# Mutations in a nanobody against phosphopantetheine adenylyltransferase

The target was phosphopantetheine adenylyltransferase from Brochothrix.

Target sequence: MSTAVYAGSFDPLTNGHLEIVERASRLFDCVYVVIMVNQAKQTLFSLDERLNHLTQAFANDTSVIVTHSEGLAVDFARTVKADSFVRGIRNTTDYNYEWPIATMNAELAPEIETVFLMARPQHEVISSSIVKEIARYGRSVQQFVPDFVAIDVAQKFGQG

Starting nanobody, numbered sequentially along the chain: EVQLVESGGGLVQPGGSLRLSCAASGFTLSGYIMSWVRQAPGKGLEWIGRISLLAFTKYNPSLQSLVTISRDNSKNTLYLQMNSLRAEDTATYYCARHVYIGGVIKDYWGQGTTVTVSS

Co-folded model of the target and the binder:
């Protein structure tokens, strides 16, 4: 039974994240979608709100396990005996960011591979940072995130 | 209000095909995970498959060669195509919307449409 870990902040969850999880679940029998908690970082959504968004997005999908973890993603991955990390790559900037992390993870846990999935064209420009920026200026993010996420984003900025 | 209305059931011969429809109103169908579920007379619920927000499908492995789930967002309608029907496929077929509200997953169901496979 193959197992993957897809770790991130998901703040907010985007359609890009959804696509990567769906594609990963065709490659692996089980996919852990893990919110990595960094208590030093301010987030738009609380941990509970982000867990709720992910749980709704994958409701009744038993091949996807939504959870959270503190500390290193590699330690979580070892605890669940994952075969791979999965990361989405939209462009060369993402690759430059992800490459040193994948290298470090390989040093710490050589048994766990990092698998990169290239974003499809319609999701190449979507990031949580861009979503937050658009929303901060009062524009709808409905085309970039699930509808229930768009509603919550609007409420965070007093638009809803 | 949220409504799901299944249609397209009826009597069909073994080996036949049938397409069921689930018309959704009160919400945008593509914003939620939607499932097809069936219940044969005197039996429990059996999950058939689901379609995700981005239209990825997953199926019950025992049925995957016989069924296809699709949707038409312009008509806000979910479909279940069934092929090579057998007597054991006689059941009431439901579509369901899965929503996470207040810490729990709530399922919203249609009233069902009955399929009878009889020779």
């Amino acid at each position: 039974m193959s197992t993957a870990v897809y770790a991130g902040s998901f703040d907010p969850l985007t359609n890009g994240h959804l696509e990567i999880v769906e594609r990963a679940s065709r490659l692996f029998d089980c996919v852990y979608v893990v919110i990595m908690v960094n208590q030093a970082k301010q987030t738009l959504f609380s941990l509970d709100e982000r867990l709720n968004h992910l749980t709704q997005a994958f409701a009744n999908d038993t091949s996807v396990i939504v959870t959270h973890s503190e500390g290193l993603a590699v330690d979580f991955a070892r605890t669940v005996k994952a075969d791979s990390f999965v990361r989405g790559i939209r462009n060369t900037t993402d690759y430059n960011y992800e490459w040193p992390i994948a290298t470090m993870n390989a040093e710490l846990a050589p048994e766990i591979e990092t698998v990169f999935l290239m974003a499809r064209p319609q999701h190449e420009v979507i990031s949580s940072s861009i979503v937050k920026e658009i929303a901060r200026y009062g524009r709808s993010v409905q085309q970039f995130v699930p509808d229930f996420v768009a509603i919550d984003v609007a409420q965070k900025f007093g638009q809803g | 209000e949220v409504q799901l209305v299944e249609s397209g059931g009826g009597l069909v011969q073994p080996g036949g095909s049938l397409r069921l429809s689930c018309a959704a109103s009160g919400f945008t169908l593509s914003g939620y995970i939607m499932s097809w579920v069936r219940q044969a007379p005197g039996k429990g619920l059996e999950w058939i498959g689901r379609i995700s927000l981005l239209a990825f499908t997953k199926y019950n492995p025992s049925l995957q060669s016989l069924v296809t789930i699709s949707r038409d967002n312009s008509k806000n309608t979910l479909y279940l195509q069934m092929n090579s029907l057998r007597a054991e496929d006689t059941a009431t077929y439901y579509c369901a919307r899965h929503v996470y509200i207040g810490g729990v997953i709530k399922d919203y169901w249609g009233q069902g449409t009955t399929v009878t496979v009889s020779s």

All structures and outcomes described here were computed rather than measured.

## Trial 1: D107S

D107S, in the binder's CDR3 loop, was predicted to weaken binding relative to the starting design, which served as the first baseline. Serine replaced a negative charge with a small hydroxyl group. Neither design could be placed reliably on the target, so no contact explained the loss, and the mutation was dropped.

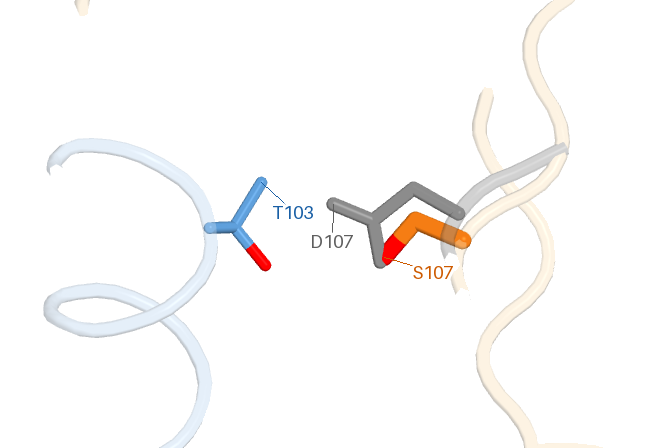
Binder mutation D107S near target T103, with the old binder overlaid on the new pose, the old side chain gray, the new one orange and the target blue. Dashes in these pictures mark polar contacts in a single prediction; the text goes by what most predictions agree on, which may be fewer bonds.

## Trial 2: R50K + L54F + F56N + H98Q

The modelled interaction got weaker with R50K + L54F + F56N + H98Q. The binder's CDR2 kept its positive charge at position 50, gained an aromatic ring at 54 and lost one at 56, while CDR3 exchanged a histidine for an amide. The pose remained uncertain, and the baseline was retained.

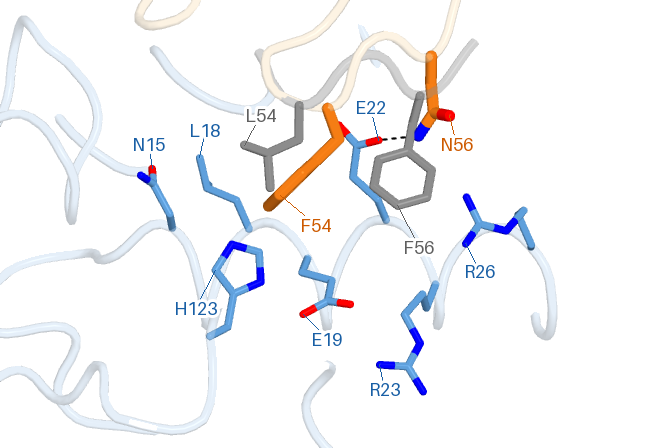
Binder mutations L54F + F56N with target N15, L18, E19, E22, R23, R26 and H123.

## Trial 3: R50K

R50K alone was predicted to destabilize the complex and was not kept. Lysine preserved the charge at this CDR2 position but offered fewer hydrogen-bond donors. Arginine's shape or bonding capacity may therefore have mattered, although there were no dependable contacts to confirm this.

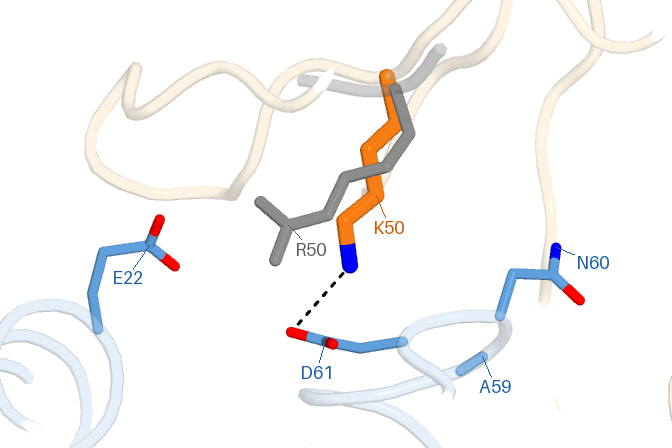
Binder mutation R50K with target E22, A59, N60 and D61.

## Trial 4: Y32F + R50D + F56N + K58R

Y32F + R50D + F56N + K58R was predicted to weaken binding, so the baseline stood. The binder lost a hydroxyl in CDR1, while CDR2 underwent a charge reversal, the loss of a ring and a swap of basic residues. Without a trustworthy pose, none of these could be tied to the result.

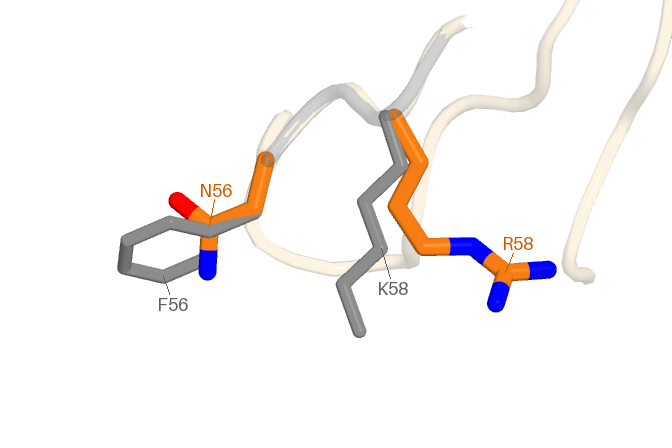
Binder mutations K58R + F56N, with the old binder overlaid on the new pose.

## Trial 5: G31H

With G31H, the modelled interaction became weaker. Histidine added bulk to CDR1 and restricted a backbone that glycine had left flexible. Either effect might have been costly, but the binding geometry was too uncertain to tell. The binder kept G31.

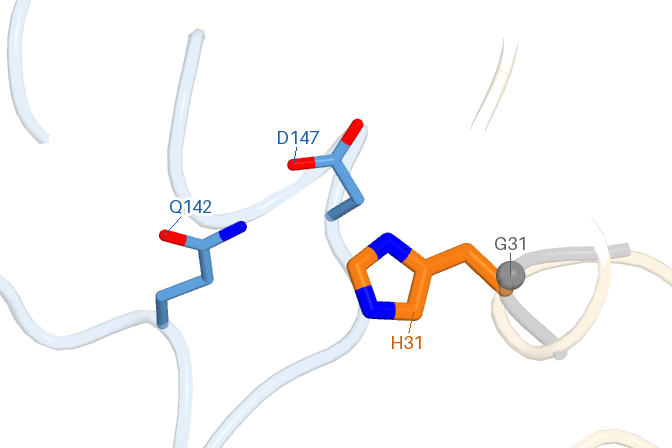
Binder mutation G31H with target Q142 and D147.

## Trial 6: G31S + L53F + H98Q + I105V

G31S + L53F + H98Q + I105V was predicted to destabilize the complex and was discarded. It altered all three binder loops, adding a hydroxyl in CDR1, enlarging a hydrophobic residue in CDR2, and introducing an amide and a shorter branched side chain in CDR3. No reliable contacts separated their effects.

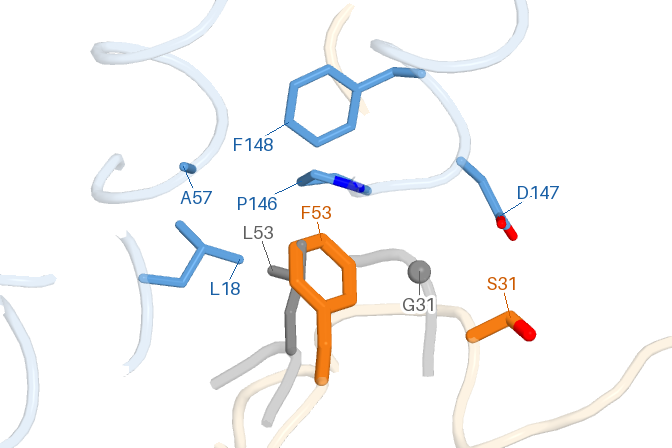
Binder mutations L53F + G31S with target L18, A57, P146, D147 and F148.

## Trial 7: G31S + S52G + V104E

Predicted binding weakened with G31S + S52G + V104E. The binder lost a flexible glycine in CDR1, gained one in CDR2 and acquired a negative charge in CDR3. Its placement stayed unresolved, leaving the cause open and the baseline unchanged.

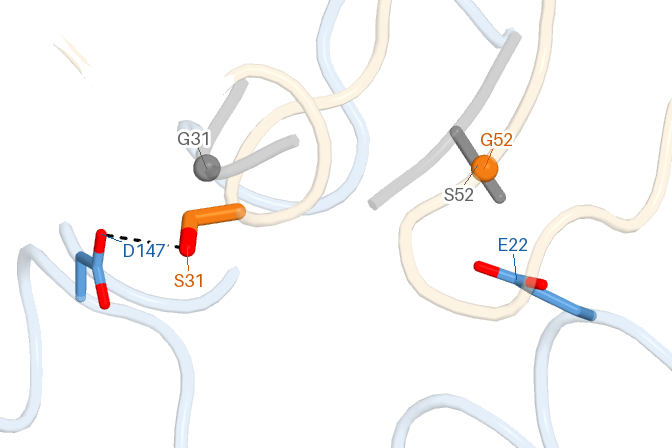
Binder mutations G31S + S52G with target E22 and D147.

## Trial 8: R50K + L54S + F56S + H98L

R50K + L54S + F56S + H98L made the modelled interaction weaker and was set aside. Two hydrophobic CDR2 side chains shrank to serine, and a CDR3 histidine became nonpolar. Contacts offered no explanation, and because R50K had been unfavorable alone, the loss could not simply be assigned to the serines.

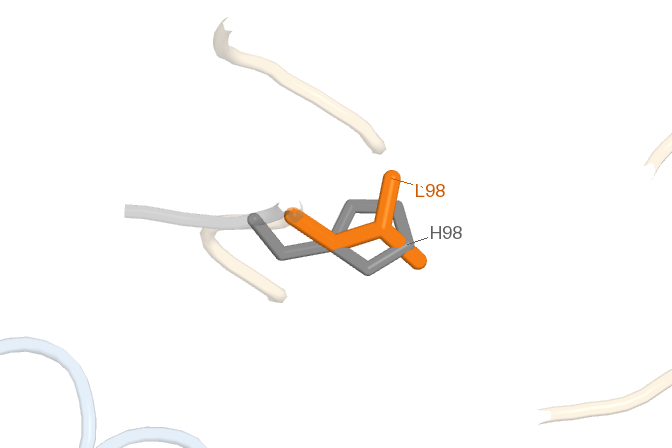
Binder mutation H98L, with the old binder overlaid on the new pose.

## Trial 9: L54N + K58Y + Y100S

The combination L54N + K58Y + Y100S was predicted to destabilize the complex. CDR2 traded a leucine for a polar amide and a positive charge for an aromatic ring, while CDR3 lost a large side chain. The pose was again too doubtful to interpret, and the baseline remained.

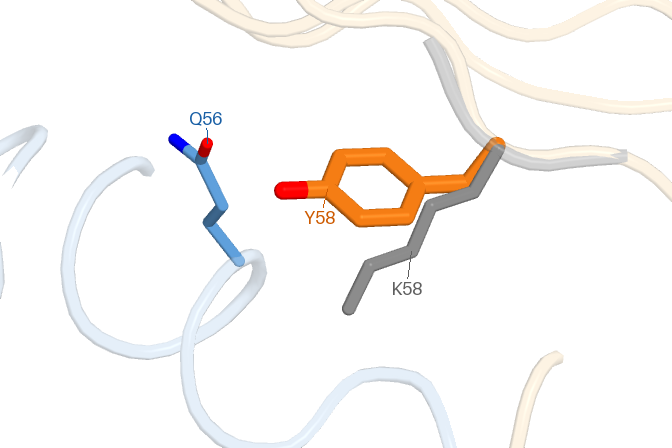
Binder mutation K58Y near target Q56, with the old binder overlaid on the new pose.

## Trial 10: L53I

L53I was predicted to weaken binding and was not carried forward. Isoleucine matched leucine in size and hydrophobic character but branched closer to the backbone. This suggested that shape mattered at this CDR2 position, though no settled pose showed how.

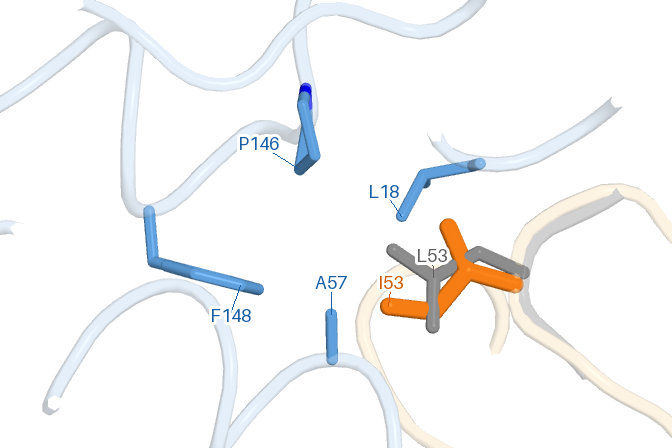
Binder mutation L53I with target L18, A57, P146 and F148.

## Trial 11: R50K + L54R + Y100Q

Under R50K + L54R + Y100Q, the modelled interaction got weaker. Besides the lysine already tested, the binder gained a positive charge in CDR2 and exchanged a CDR3 ring for an amide. No credible contacts accounted for the result, and the starting design remained the baseline.

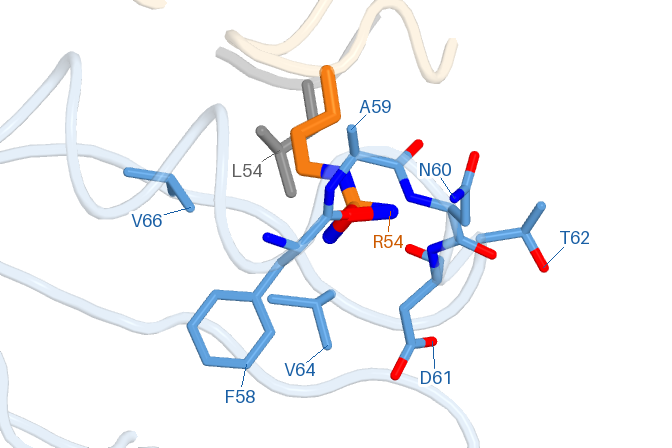
Binder mutation L54R with target F58, A59, N60, D61, T62, V64 and V66, the old binder overlaid on the new pose.

## Trial 12: Y100H

Y100H was predicted to strengthen binding greatly, and this variant became the baseline. Where the starting design had lacked a reliable pose, binder H100 in CDR3 now made a backbone hydrogen bond to target Q56 and rested against target A59.

The smaller ring may have helped the loop settle against this end of a target helix. A backbone hydrogen bond does not in itself call for histidine, however, so the contacts did not fully explain the size of the gain.

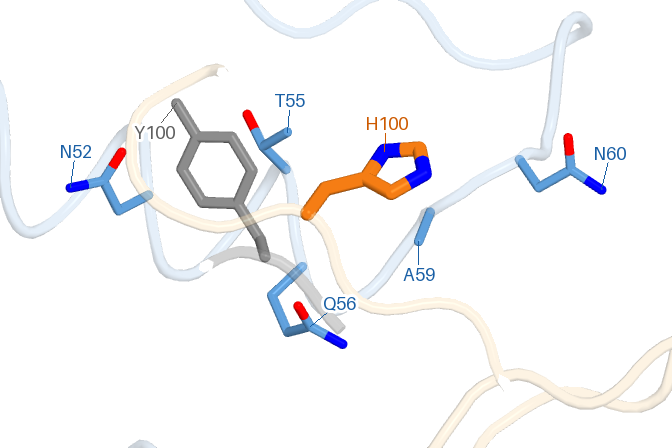
Binder mutation Y100H with target N52, T55, Q56, A59 and N60.

## Trial 13: S52T + F56N + V99N + H100S

S52T + F56N + V99N + H100S was predicted to destabilize the complex severely and was rejected. In the baseline's CDR2, S52 had hydrogen-bonded to target E22, and F56 had lain against target E19 and E22. In CDR3, V99 had grazed target Q56, while H100 had engaged target Q56 and A59.

The variant could no longer be placed with confidence. Replacing two rings with small polar groups plausibly removed packing surface from both loops, and threonine's extra methyl may have disturbed the hydrogen bond. The trial isolated none of these effects.

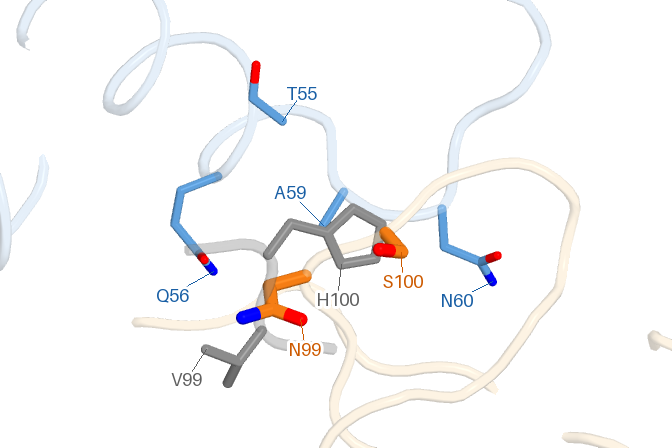
Binder mutations H100S + V99N with target T55, Q56, A59 and N60, the variant overlaid on the earlier pose.

## Trial 14: I33P + H100Y + V104E + D107S

The modelled interaction got stronger with I33P + H100Y + V104E + D107S, and all four mutations entered the baseline. The restored binder Y100 kept the backbone hydrogen bond to target Q56 and lay along target N52, T55 and Q56, a helical surface that could suit a broad ring. Position 100 no longer touched target A59, but binder H98 and I105 now did.

In CDR1, I33 had pressed against target A57, whereas P33 only brushed target Q56, A57 and A59. Binder positions 104 and 107 made no persistent target contact before or after.

Tyrosine at 100 and serine at 107 had each fared worse in single-mutation comparisons, so their effects appeared to depend on the surrounding sequence. Proline's rigidity or the relocated negative charge might have changed how the loops sat, but no single mutation could be credited.

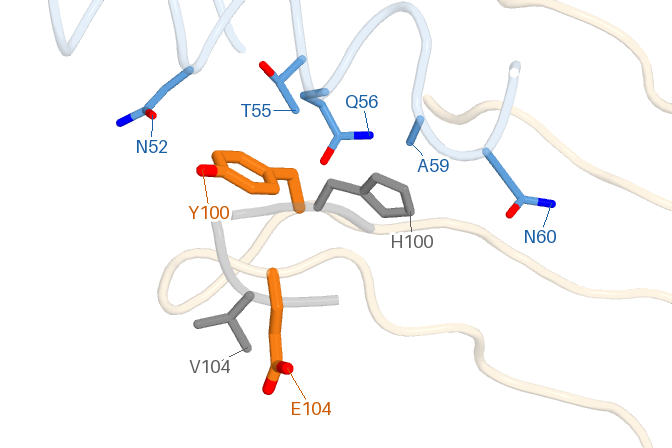
Binder mutations H100Y + V104E with target N52, T55, Q56, A59 and N60.

## Trial 15: L53Y + A55G + V99T

L53Y + A55G + V99T was predicted to weaken binding sharply, and the baseline was kept. Binder L53 had nestled against a hydrophobic patch formed by target L18, P146 and F148. Binder A55 had made no lasting contact, and V99 had only skimmed target Q56.

After the mutations, the pose became unreliable. A larger, hydroxyl-bearing tyrosine may have fitted the patch poorly, consistent with the shape sensitivity suggested by L53I. Effects of the other two mutations on loop conformation could not be excluded.

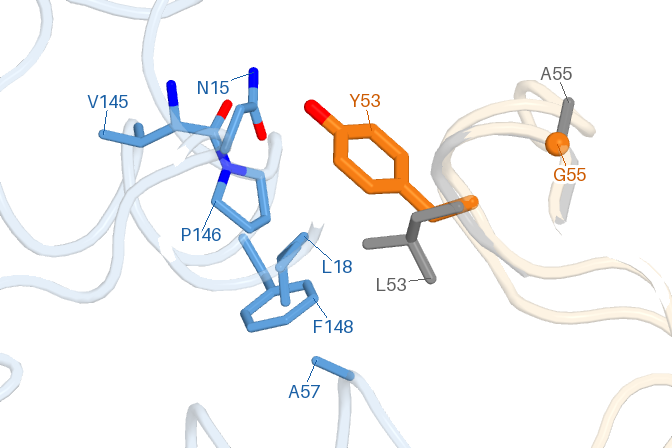
Binder mutations L53Y + A55G with target N15, L18, A57, V145, P146 and F148, the variant overlaid on the earlier pose.

## Trial 16: G31S + A55G + I101E

G31S + A55G + I101E was predicted to stabilize the complex and was adopted. Binder G31 had made only glancing contact with target D147 and F148, whereas S31 formed a hydrogen bond to D147. The neighboring binder Y32 also gained contact with target Q56. Binder positions 55 and 101 had no consistent target partner in either design.

A small hydroxyl beside a carboxylate offered a plausible explanation. However, G31S had also appeared in two unfavorable combinations and was never tested alone, so the gain belonged to the set.

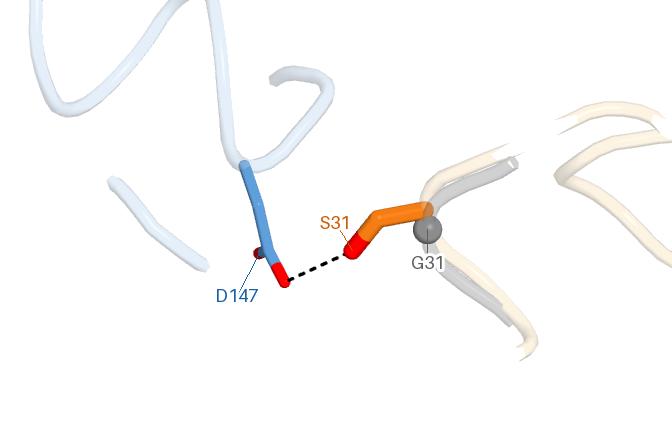
Binder mutation G31S with target D147.

## The resulting design

The best design overall came from trial 16 and differed from the start by G31S + I33P + A55G + I101E + V104E + D107S. Its interface was modelled with confidence, and its predicted binding was far stronger than that of the starting nanobody.

Final sequence: EVQLVESGGGLVQPGGSLRLSCAASGFTLSSYPMSWVRQAPGKGLEWIGRISLLGFTKYNPSLQSLVTISRDNSKNTLYLQMNSLRAEDTATYYCARHVYEGGEIKSYWGQGTTVTVSS

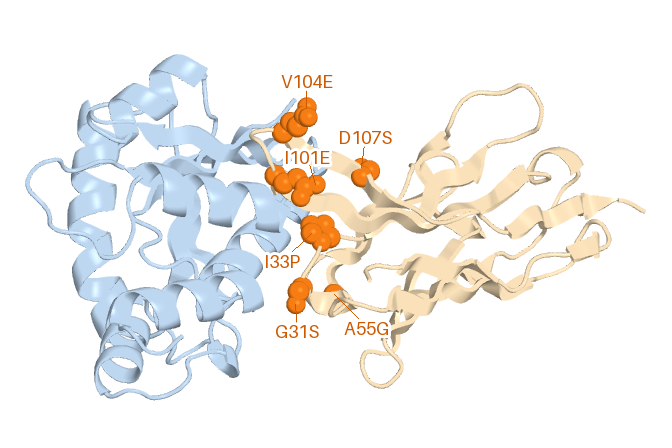
The whole final complex, with the target pale blue, the binder pale orange and side chains that differ from the start as orange spheres.

## What the predictions favored

In the binder's CDR2, the predictions favored hydrophobic side chains flanked by basic ones. Binder L53 fitted against target L18, A57, P146 and F148. Binder L54 met target N15, L18 and E19, while the ring of binder F56 covered target E19, E22, R23 and R26. Binder R50 formed salt bridges with target E22 and D61, and binder K58 paired with target D61 and hydrogen-bonded to target S25 and S63.

In CDR3, the favored arrangement placed the rings of binder H98 and Y100, together with the aliphatic I105, over target N52, T55, Q56, A59 and N60, with backbone hydrogen bonds to Q56. CDR1 supplied a small polar partner, S31, for target D147, and set Y32 and P33 against target Q56 and A59.

The predictions argued most directly against lysine at binder position 50, isoleucine at 53 and histidine at 31, each unfavorable alone in the starting sequence. Aromatic residues at 53 and replacements of L54, F56 or H98 also fared poorly, though only in combinations. At binder position 100, the favored designs kept a ring, with the choice between histidine and tyrosine apparently depending on the rest of the binder.